# An antibody against a helix end and its neighbouring strands

A site that mixes exposed backbone, small hydrophobic side chains and charged groups poses a problem of balance: a binder must cover nonpolar surface while compensating the polar atoms it strips of water. Here that site, a helix end beside several strands, belonged to an ATP-binding sugar transporter from pro-phage family protein of Lysobacter, possibly a single domain of it. All structures and binding effects described here were computed, and none is an experimental finding.

Target sequence: MTSPFENMDDVLFETLGVVARIERDGGHTVRSLIMVRDGVERLGEFQQVIGRARHVVARNSEWVFRRGDEVTLDGRTQSVETLVRDDGLINEAILHG

Starting antibody Fv: VH: EVQLVQSGAEVKKPGASVKVSCKASGYTFTTFLIYWVRQAPGQGLEWIGEIYTSSGTANFNEKFKSRATLTVDTSTSTAYLELSSLRSEDTAVYYCARAPLEHYWGQGTLVTVSS VL: DIQMTQSPSSLSASVGDRVTITCKASQNVYDNLAWFQQKPGKAPKGLIYSASTLQSGVPSRFSGSGSGTDFTLTISSLQPEDFATYYCQQQNGPPYTFGQGTKVEIK

Predicted starting complex, target first:
């Protein structure tokens, strides 16, 4: 039996998510509902906006992102630049490309 | 309750096109993919392609890529498969399914291609 | 394309028998393997995903095992409602190919 908080995460991903294919090391893939956050501000060392990036969020039970993972959704493939959050239940990464 | 309800059986002549619909209910249509699979009489299952319901982007089995079109109408939560230049070997039951986890399938649509 | 080969193509068994069906992939599909049951005139029904995880509502007599290229579906004690055709499908990448099917018949 999953915790109530894990069930709430599942509902959120099934309601607000989108299916992506995630590939690692030239062959290990999953298809998972992820959340996409577009236009997230990138800040420089003086707190100025230096650009915007797409972030992706996955449940740790499905996939924990790392640098170089390839994320395909809507026919477009982007690479994980870095993991920016991991609370043990969900993780968030920045995409580039 | 999640349901996928497909359009009714079709009889077509060689060279014609067919368009099969798959109406989804009971979930947020734009979060999951729709897969299309077919099964010729007495034969196994054959994957045709998939469509991202949020964007309308589709991927196809190369066998079908030149003749198949996948579309969605998000306002009616309906996916469509169109197959053109029909041949007798296209006679099959066509299924839609929600992916991933393909737990929910449409009831199937028989398409018969005969002269 | 990844070819999926099931064994056997058909089998005869009695109620209560332990039934084992195998599925072999032509290349590594990791644990991205699903099993489906299909009865005549009906849509396929998902049984197992990710090689070993039961779909909701599937009886515990069904189990899946394996990884990489070699996978097994087991029915621990066959019931009258289990006479059907079973398909594996690799879900590692498109095209998402199926095995040719295994028909389980009453002995």
């Amino acid at each position: 039996m999953t915790s109530p908080f894990e069930n709430m995460d599942d509902v959120l991903f099934e309601t607000l998510g989108v299916v992506a294919r995630i590939e690692r090391d030239g062959g290990h893939t999953v298809r998972s509902l992820i959340m996409v956050r577009d236009g997230v501000e990138r800040l420089g060392e003086f707190q100025q906006v230096i650009g915007r990036a797409r972030h992706v969020v996955a449940r740790n039970s499905e996939w924990v992102f790392r640098r170089g993972d390839e994320v395909t959704l809507d026919g477009r493939t982007q690479s994980v630049e870095t993991l920016v959050r991991d609370d043990g239940l969900i993780n968030e990464a920045i995409l580039h490309g | 309750e999640v349901q996928l309800v497909q359009s009714g059986a079709e009889v077509k002549k060689p060279g014609a096109s067919v368009k099969v619909s798959c109406k989804a209910s009971g979930y947020t249509f734009t979060t999951f993919l729709i897969y299309w699979v077919r099964q010729a009489p007495g034969q196994g299952l054959e994957w045709i392609g998939e469509i991202y319901t949020s964007s309308g982007t589709a991927n196809f089995n190369e066998k079908f890529k030149s003749r198949a079109t996948l579309t969605v109408d998000t306002s009616t939560s309906t996916a469509y498969l169109e197959l053109s230049s029909l041949r007798s070997e296209d006679t099959a039951v066509y299924y839609c399914a929600r992916a991933p986890l393909e737990h929910y399938w449409g009831q199937g649509t028989l398409v018969t291609v005969s002269s | 394309d990844i070819q999926m080969t099931q064994s056997p193509s058909s089998l005869s068994a009695s109620v209560g028998d332990r039934v084992t069906i195998t599925c072999k992939a032509s290349q590594n599909v990791y644990d991205n393997l699903a099993w489906f049951q299909q009865k005549p005139g009906k849509a396929p029904k998902g049984l197992i995903y990710s090689a070993s995880t039961l779909q909701s509502g599937v009886p515990s007599r069904f189990s899946g095992s394996g990884s990489g290229t070699d996978f097994t579906l087991t029915i621990s004690s066959l019931q009258p409602e289990d006479f059907a055709t079973y398909y594996c499908q690799q879900q590692n990448g498109p095209p998402y190919t199926f095995g040719q099917g295994t028909k389980v018949e009453i002995k």

HC and LC mark the antibody's heavy and light chains, numbered sequentially along each. Every trial altered the parent, meaning the best design up to that point.

## The central strands and the edges of the site

Against the parent, HC Leu33Ile likely tied on binding. The CDR-H1 leucine had packed against target Val19, and isoleucine also reached target Arg31, while LC Asn92 lost a hydrogen bond to target Thr29. Either hydrophobic isomer apparently suited the position, and leucine stayed.

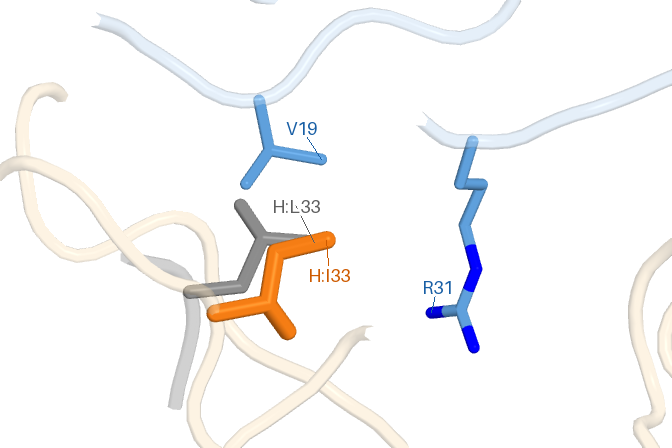
HC Leu33Ile beside target Val19 and Arg31, with the old side chain gray, the new one orange and the target's residues blue. In every panel, a dashed line is a polar contact in that particular model; the text counts only contacts that most of the models share.

With HC Ser55Lys + Glu102Gln, predicted binding weakened sharply. Ser55 in CDR-H2 had hydrogen-bonded to target Asp74, and Glu102 in CDR-H3 had formed a salt bridge with target Arg31. Lysine offered Asp74 an opposite charge but needed more room, while glutamine gave up the charge facing Arg31. The variant could not be placed reliably, and either change could have been responsible.

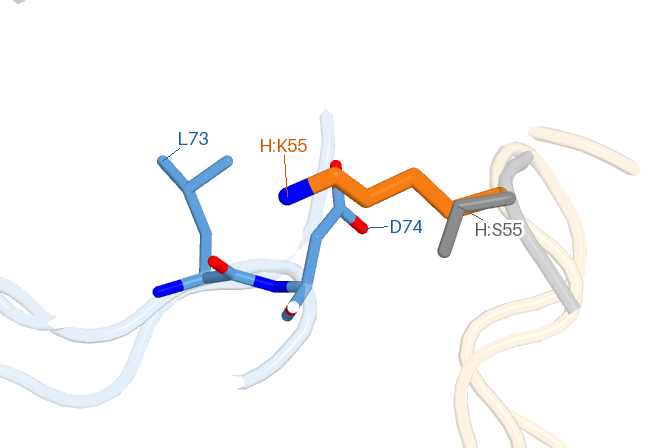
HC Ser55Lys, laid onto the parent's pose, near target Leu73 and Asp74.

Introducing LC Tyr30Leu was expected to make binding much weaker. The CDR-L1 tyrosine had rested on target Gly27 and His28, and with leucine no dependable complex emerged. A flat ring probably covered the exposed glycine backbone and the histidine better than a branched chain could.

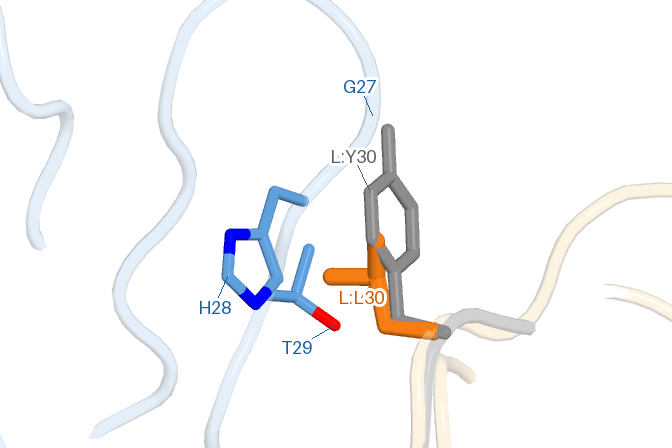
LC Tyr30Leu, laid onto the parent's pose, near target Gly27, His28 and Thr29.

## The helix end and the surrounding loops

Swapped into the parent, HC Thr31Asn + Ser54Tyr severely impaired modelled binding. Thr31 had nestled against target Glu14 through Gly17 and hydrogen-bonded to the Glu14 backbone, whereas Ser54 only grazed target Val18 and Asp74. Losing the compact branched shape or adding a large ring may have spoiled the fit, but the resulting pose was too uncertain to tell.

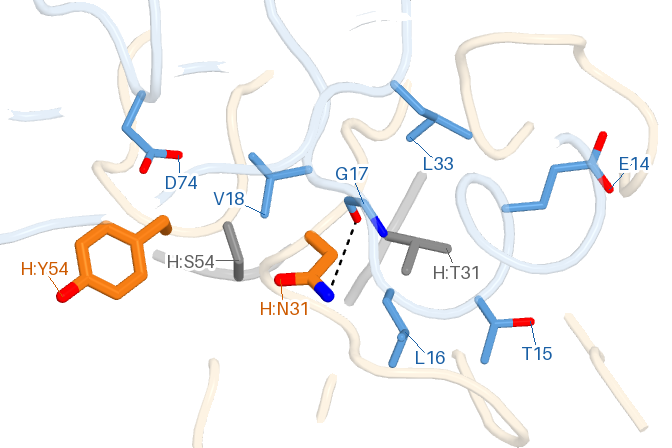
HC Thr31Asn + Ser54Tyr near target Glu14 through Val18, Leu33 and Asp74.

For HC Phe32Leu + LC Tyr30Asp, predicted binding deteriorated greatly. The phenylalanine had packed on target Glu14 and Leu33, and the tyrosine on target Gly27 and His28. Removing both rings plausibly cost too much contact surface, and no credible pose remained.

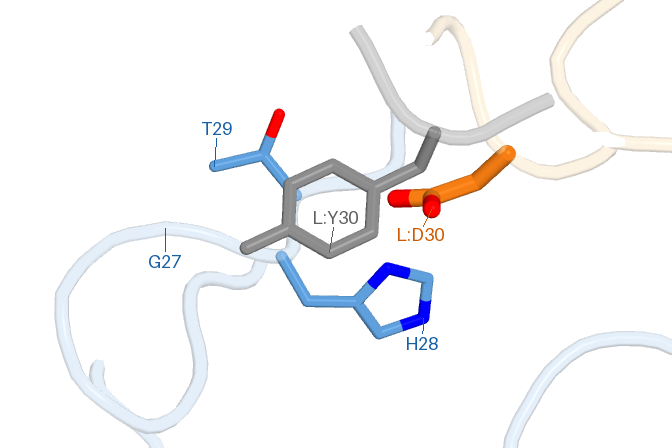
LC Tyr30Asp near target Gly27, His28 and Thr29.

Against the parent, HC Tyr35His + LC Tyr96Ile likely lost by a wide margin. LC Tyr96 in CDR-L3 had packed against target Arg31, which HC Tyr35 merely brushed. Tyrosine rings are good neighbours for arginine's flat, charged tip, and the smaller replacements may have left it poorly enclosed, although their placement was unresolved.

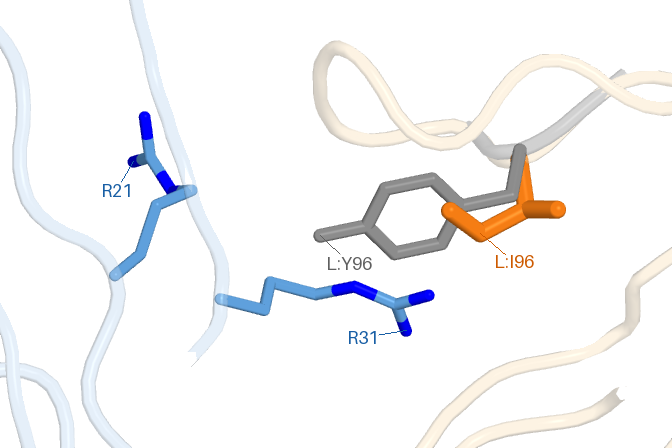
LC Tyr96Ile, laid onto the parent's pose, near target Arg21 and Arg31.

With HC Thr31Tyr + Leu33Glu, computed binding fell steeply. A bulky ring replaced the threonine at the target's helix end, and a carboxylate replaced the leucine on target Val19. Crowding and burial of charge were both possible causes, with no trustworthy pose to distinguish them.

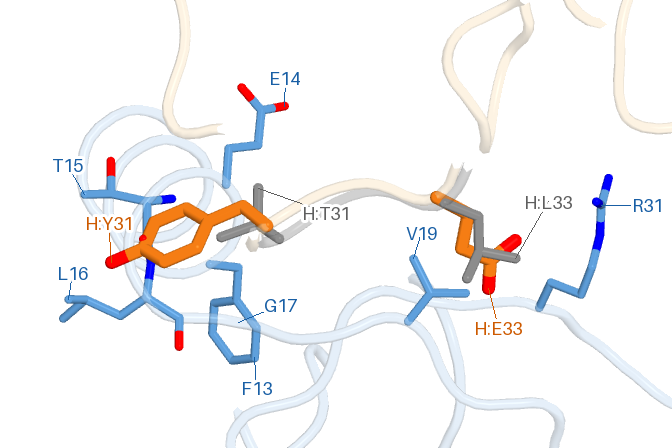
HC Thr31Tyr + Leu33Glu, laid onto the parent's pose, near target Phe13 through Gly17, Val19 and Arg31.

Adding HC Leu33Val + LC Asn92Ser was expected to make binding weaker. Valine shortened the side chain that met target Val19, and serine removed an amide that had hydrogen-bonded to target Gly27 and Thr29. The variant found no settled pose, and the two effects could not be separated.

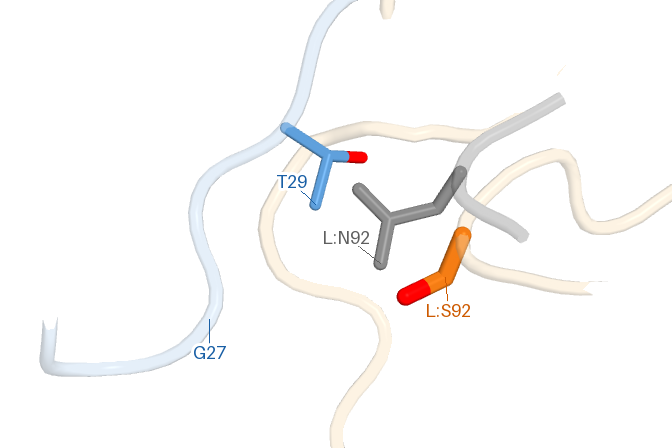
LC Asn92Ser near target Gly27 and Thr29.

Swapped into the parent, HC Thr31Val + LC Gln91Glu greatly boosted predicted binding. Valine, shaped like threonine but lacking its hydroxyl, gave up the hydrogen bond to target Glu14. It kept the backbone hydrogen bond with target Val19, still packed on Glu14, Thr15 and Gly17, and reached target Leu33 while leaving Leu16. LC Glu91 only skimmed target Arg31, as glutamine had.

Elsewhere, HC Tyr52 settled onto target Val19, and HC Leu101 onto target Leu33 and Glu62. The HC Ser55 hydrogen bond and HC Glu102 salt bridge disappeared. Better packing seemed to outweigh the lost polar contacts, though neither substitution could be credited alone. This design became the parent.

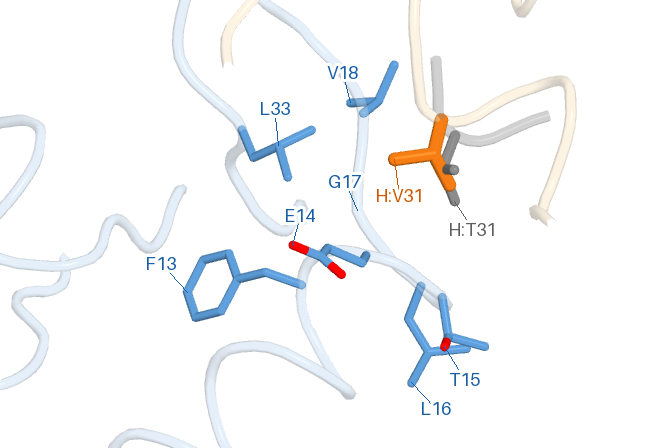
HC Thr31Val near target Phe13 through Val18 and Leu33.

## The surface around the target's Arg31

For HC Leu33Asp + Thr57Asp, modelled binding deteriorated severely. In this parent, Leu33 lightly touched target Val19 and Arg31, and Thr57 lay just within reach of target Asp74 and Gly75. No convincing complex formed, perhaps because one new carboxylate faced a hydrophobic side chain and the other a like charge.

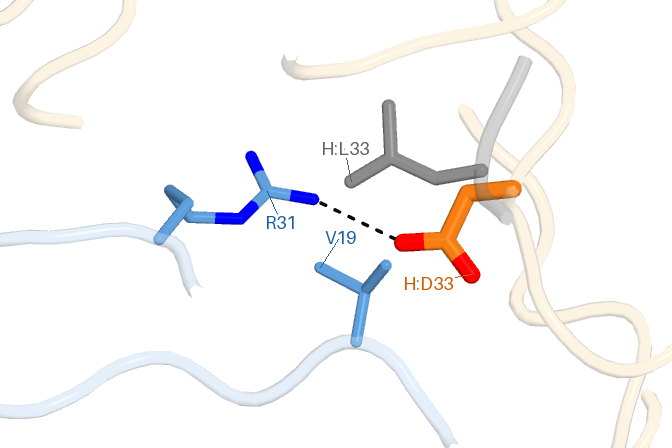
HC Leu33Asp near target Val19 and Arg31.

Against the parent, LC Asn32Gly likely won on binding. The CDR-L1 asparagine had hydrogen-bonded to the backbone of target Thr29, whereas glycine made no lasting contact, and LC Tyr96 lost hydrogen bonds to target Arg21 and Arg31. These losses did not explain the gain, though glycine may have relieved strain or crowding. The substitution was carried forward.

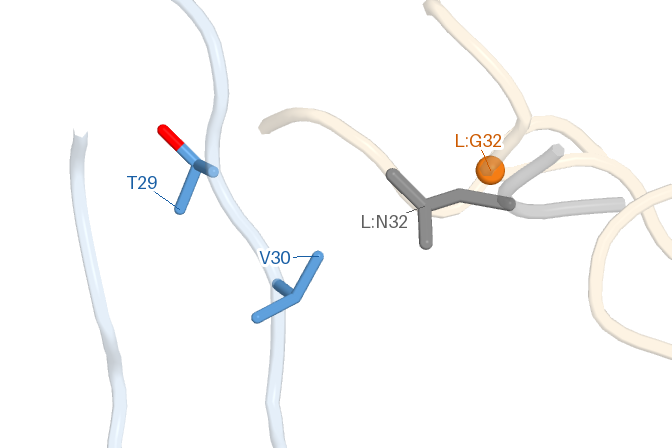
LC Asn32Gly near target Thr29 and Val30.

With HC Val31His + LC Asn92Ser, predicted binding weakened drastically. Valine had fitted between the target's helix end and its Leu33, and asparagine had bonded to the backbone of target Gly27 and Thr29. The pose became unreliable. Histidine may have been too large, consistent with the earlier tyrosine, but it was not tested alone.

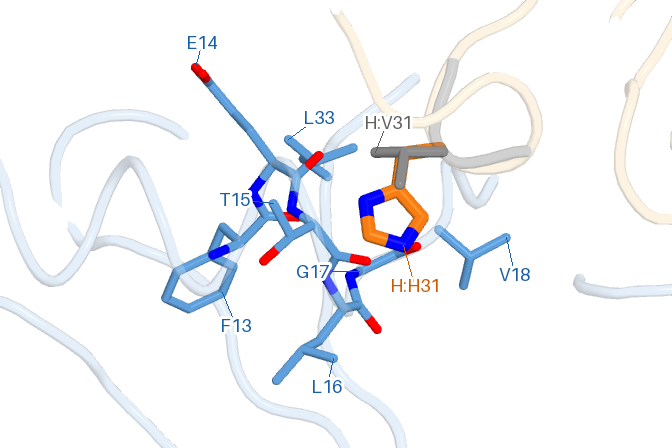
HC Val31His, laid onto the parent's pose, near target Phe13 through Val18 and Leu33.

Introducing LC Tyr96Pro was expected to make binding far weaker. Proline scarcely reached target Arg31, on which the tyrosine had packed. A salt bridge that LC Glu91 made with Arg31 in this parent also vanished, as did HC Leu101's contact with target Glu62. New packing by HC Thr57 and LC Asn92 did not compensate, suggesting that the ring helped organize the arginine's surroundings.

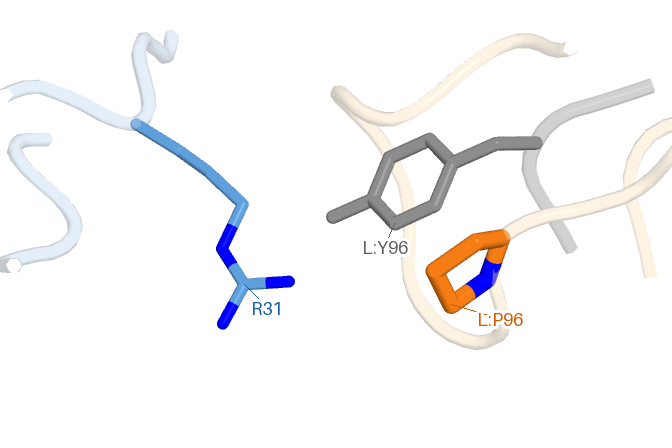
LC Tyr96Pro near target Arg31.

Swapped into the parent, HC Tyr52Asp + Pro100Met strongly impaired computed binding. Both original residues had packed on target Val19, and the proline also on target Arg31. Aspartate traded a ring for a charge, and methionine probably loosened CDR-H3, but no firm pose was available to confirm either explanation.

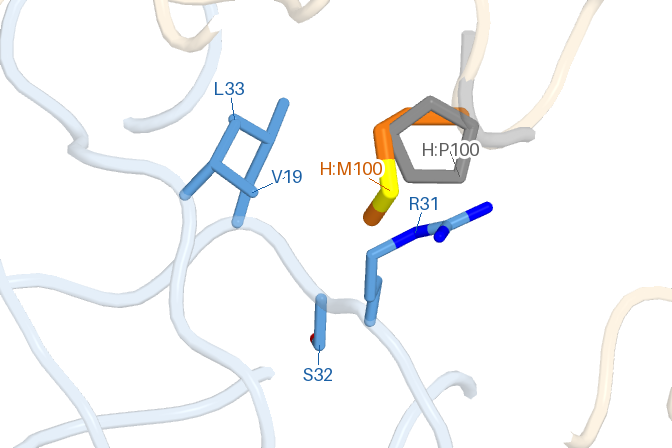
HC Pro100Met near target Val19, Arg31, Ser32 and Leu33.

For LC Glu91Leu, predicted binding remained essentially unchanged. The salt bridge to target Arg31 gave way to glancing contacts with target Thr29 and Arg31. The ion pair apparently added little, perhaps because its attraction barely repaid the cost of shedding water. Glutamate was retained.

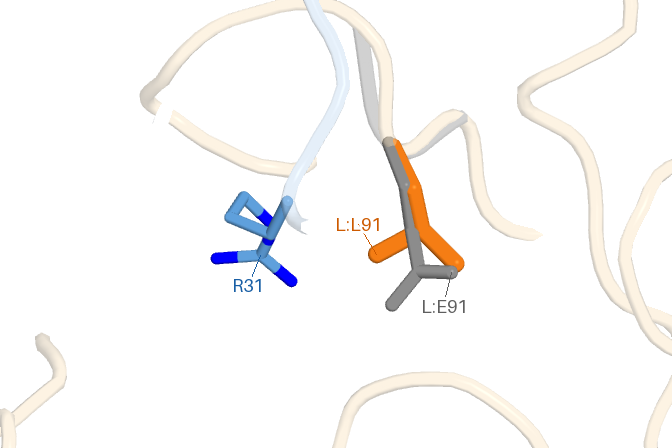
LC Glu91Leu near target Arg31.

## The light-chain edge

Against the parent, LC Tyr30Thr likely lost heavily. Threonine still touched target His28 and added a hydrogen bond to the target Thr29 backbone, but no longer covered target Gly27. LC Asn92 lost its bond to Gly27, HC Tyr52 left target Val19, and the LC Glu91 salt bridge broke. New hydrogen bonds, here and elsewhere, seemed a poor substitute for the ring.

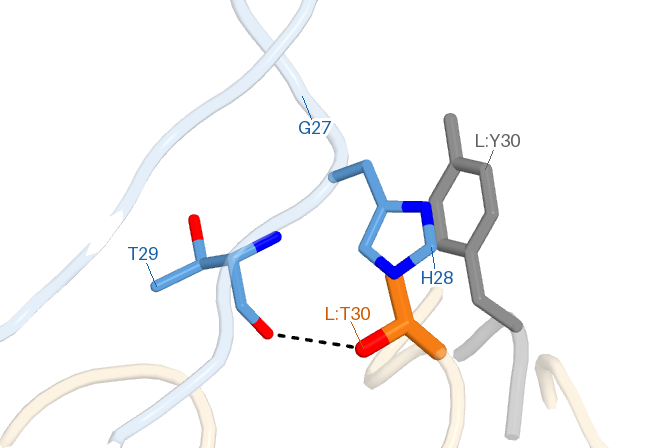
LC Tyr30Thr near target Gly27, His28 and Thr29.

With HC Pro100Met + LC Tyr30Asn, modelled binding dropped sharply. Methionine kept proline's contacts with target Val19 and Arg31, while asparagine met target Gly27 and Thr29 but not His28. The antibody shifted: HC Tyr52 moved from Val19 to target Asp74 and Gly75, HC Val31 left target Glu14, and HC Glu50 lost its salt bridge to Arg31. The result matched the other losses of LC Tyr30, although methionine may have contributed.

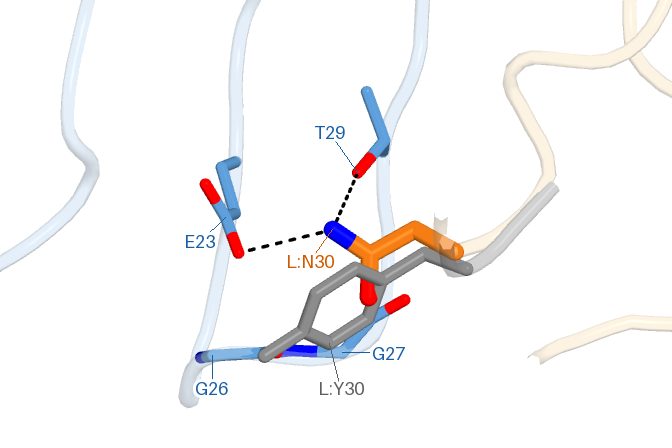
LC Tyr30Asn, with the parent laid onto the new pose, near target Glu23, Gly26, Gly27 and Thr29.

Adding LC Asn92Ser + Pro95Thr was expected to make binding tighter. Serine gave up asparagine's bonds to the backbone of target Gly27 and Thr29, only brushing these residues and target Arg21. Neither proline nor threonine at LC position 95 held a steady target contact. HC Pro100 gained packing on target Leu33, while the LC Glu91 salt bridge was lost. Replacing proline may have let CDR-L3 relax, but the pair was not separated. Both were kept, and the gain suggested that serine alone had not caused the earlier declines.

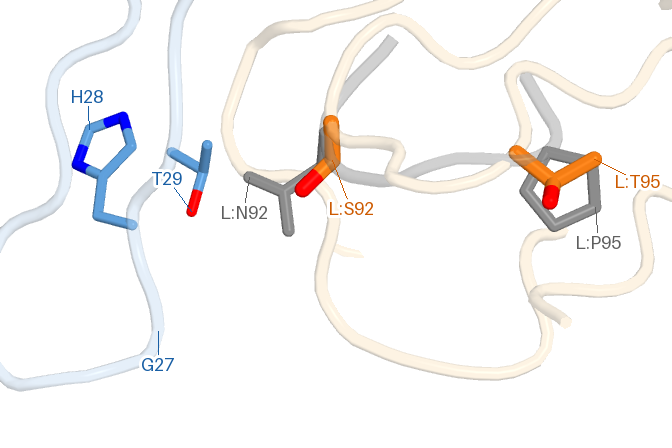
LC Asn92Ser + Pro95Thr near target Gly27, His28 and Thr29.

## The whole interface

The best design carried HC Thr31Val with LC Asn32Gly + Gln91Glu + Asn92Ser + Pro95Thr. Its interface was modelled with confidence, and its predicted binding was far better than that of the starting antibody.

Final sequence: VH: EVQLVQSGAEVKKPGASVKVSCKASGYTFTVFLIYWVRQAPGQGLEWIGEIYTSSGTANFNEKFKSRATLTVDTSTSTAYLELSSLRSEDTAVYYCARAPLEHYWGQGTLVTVSS VL: DIQMTQSPSSLSASVGDRVTITCKASQNVYDGLAWFQQKPGKAPKGLIYSASTLQSGVPSRFSGSGSGTDFTLTISSLQPEDFATYYCQQESGPTYTFGQGTKVEIK

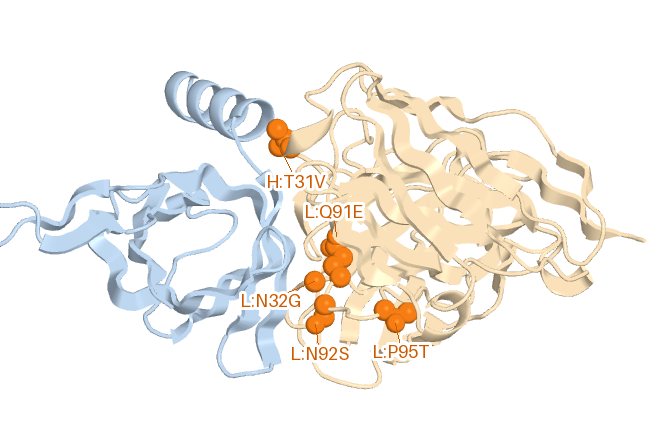
The final complex, with the target pale blue, the antibody pale orange and side chains that differ from the start as orange spheres.

The predictions favored close packing across the target's helix end, Val19 and Leu33. That meant a small branched residue at HC 31, preferably valine, with its backbone bonded to target Val19, and leucine or isoleucine at HC 33. HC Phe32, Tyr52, Pro100 and Leu101 completed this surface, though none was varied alone. Target Arg31 was best served by the ring of LC Tyr96, with HC Glu50 supplying a counter-charge, and target Gly27 and His28 by the ring of LC Tyr30.

Several polar contacts appeared dispensable: glycine was preferred at LC 32, serine at LC 92 did well alongside threonine at LC 95, and LC 91 accepted glutamate or leucine. Above all, the predictions argued against removing the tyrosine at LC 30 or LC 96. On the weaker evidence of paired substitutions, they also disfavored larger residues at HC 31, acids at HC 33 and methionine at HC 100.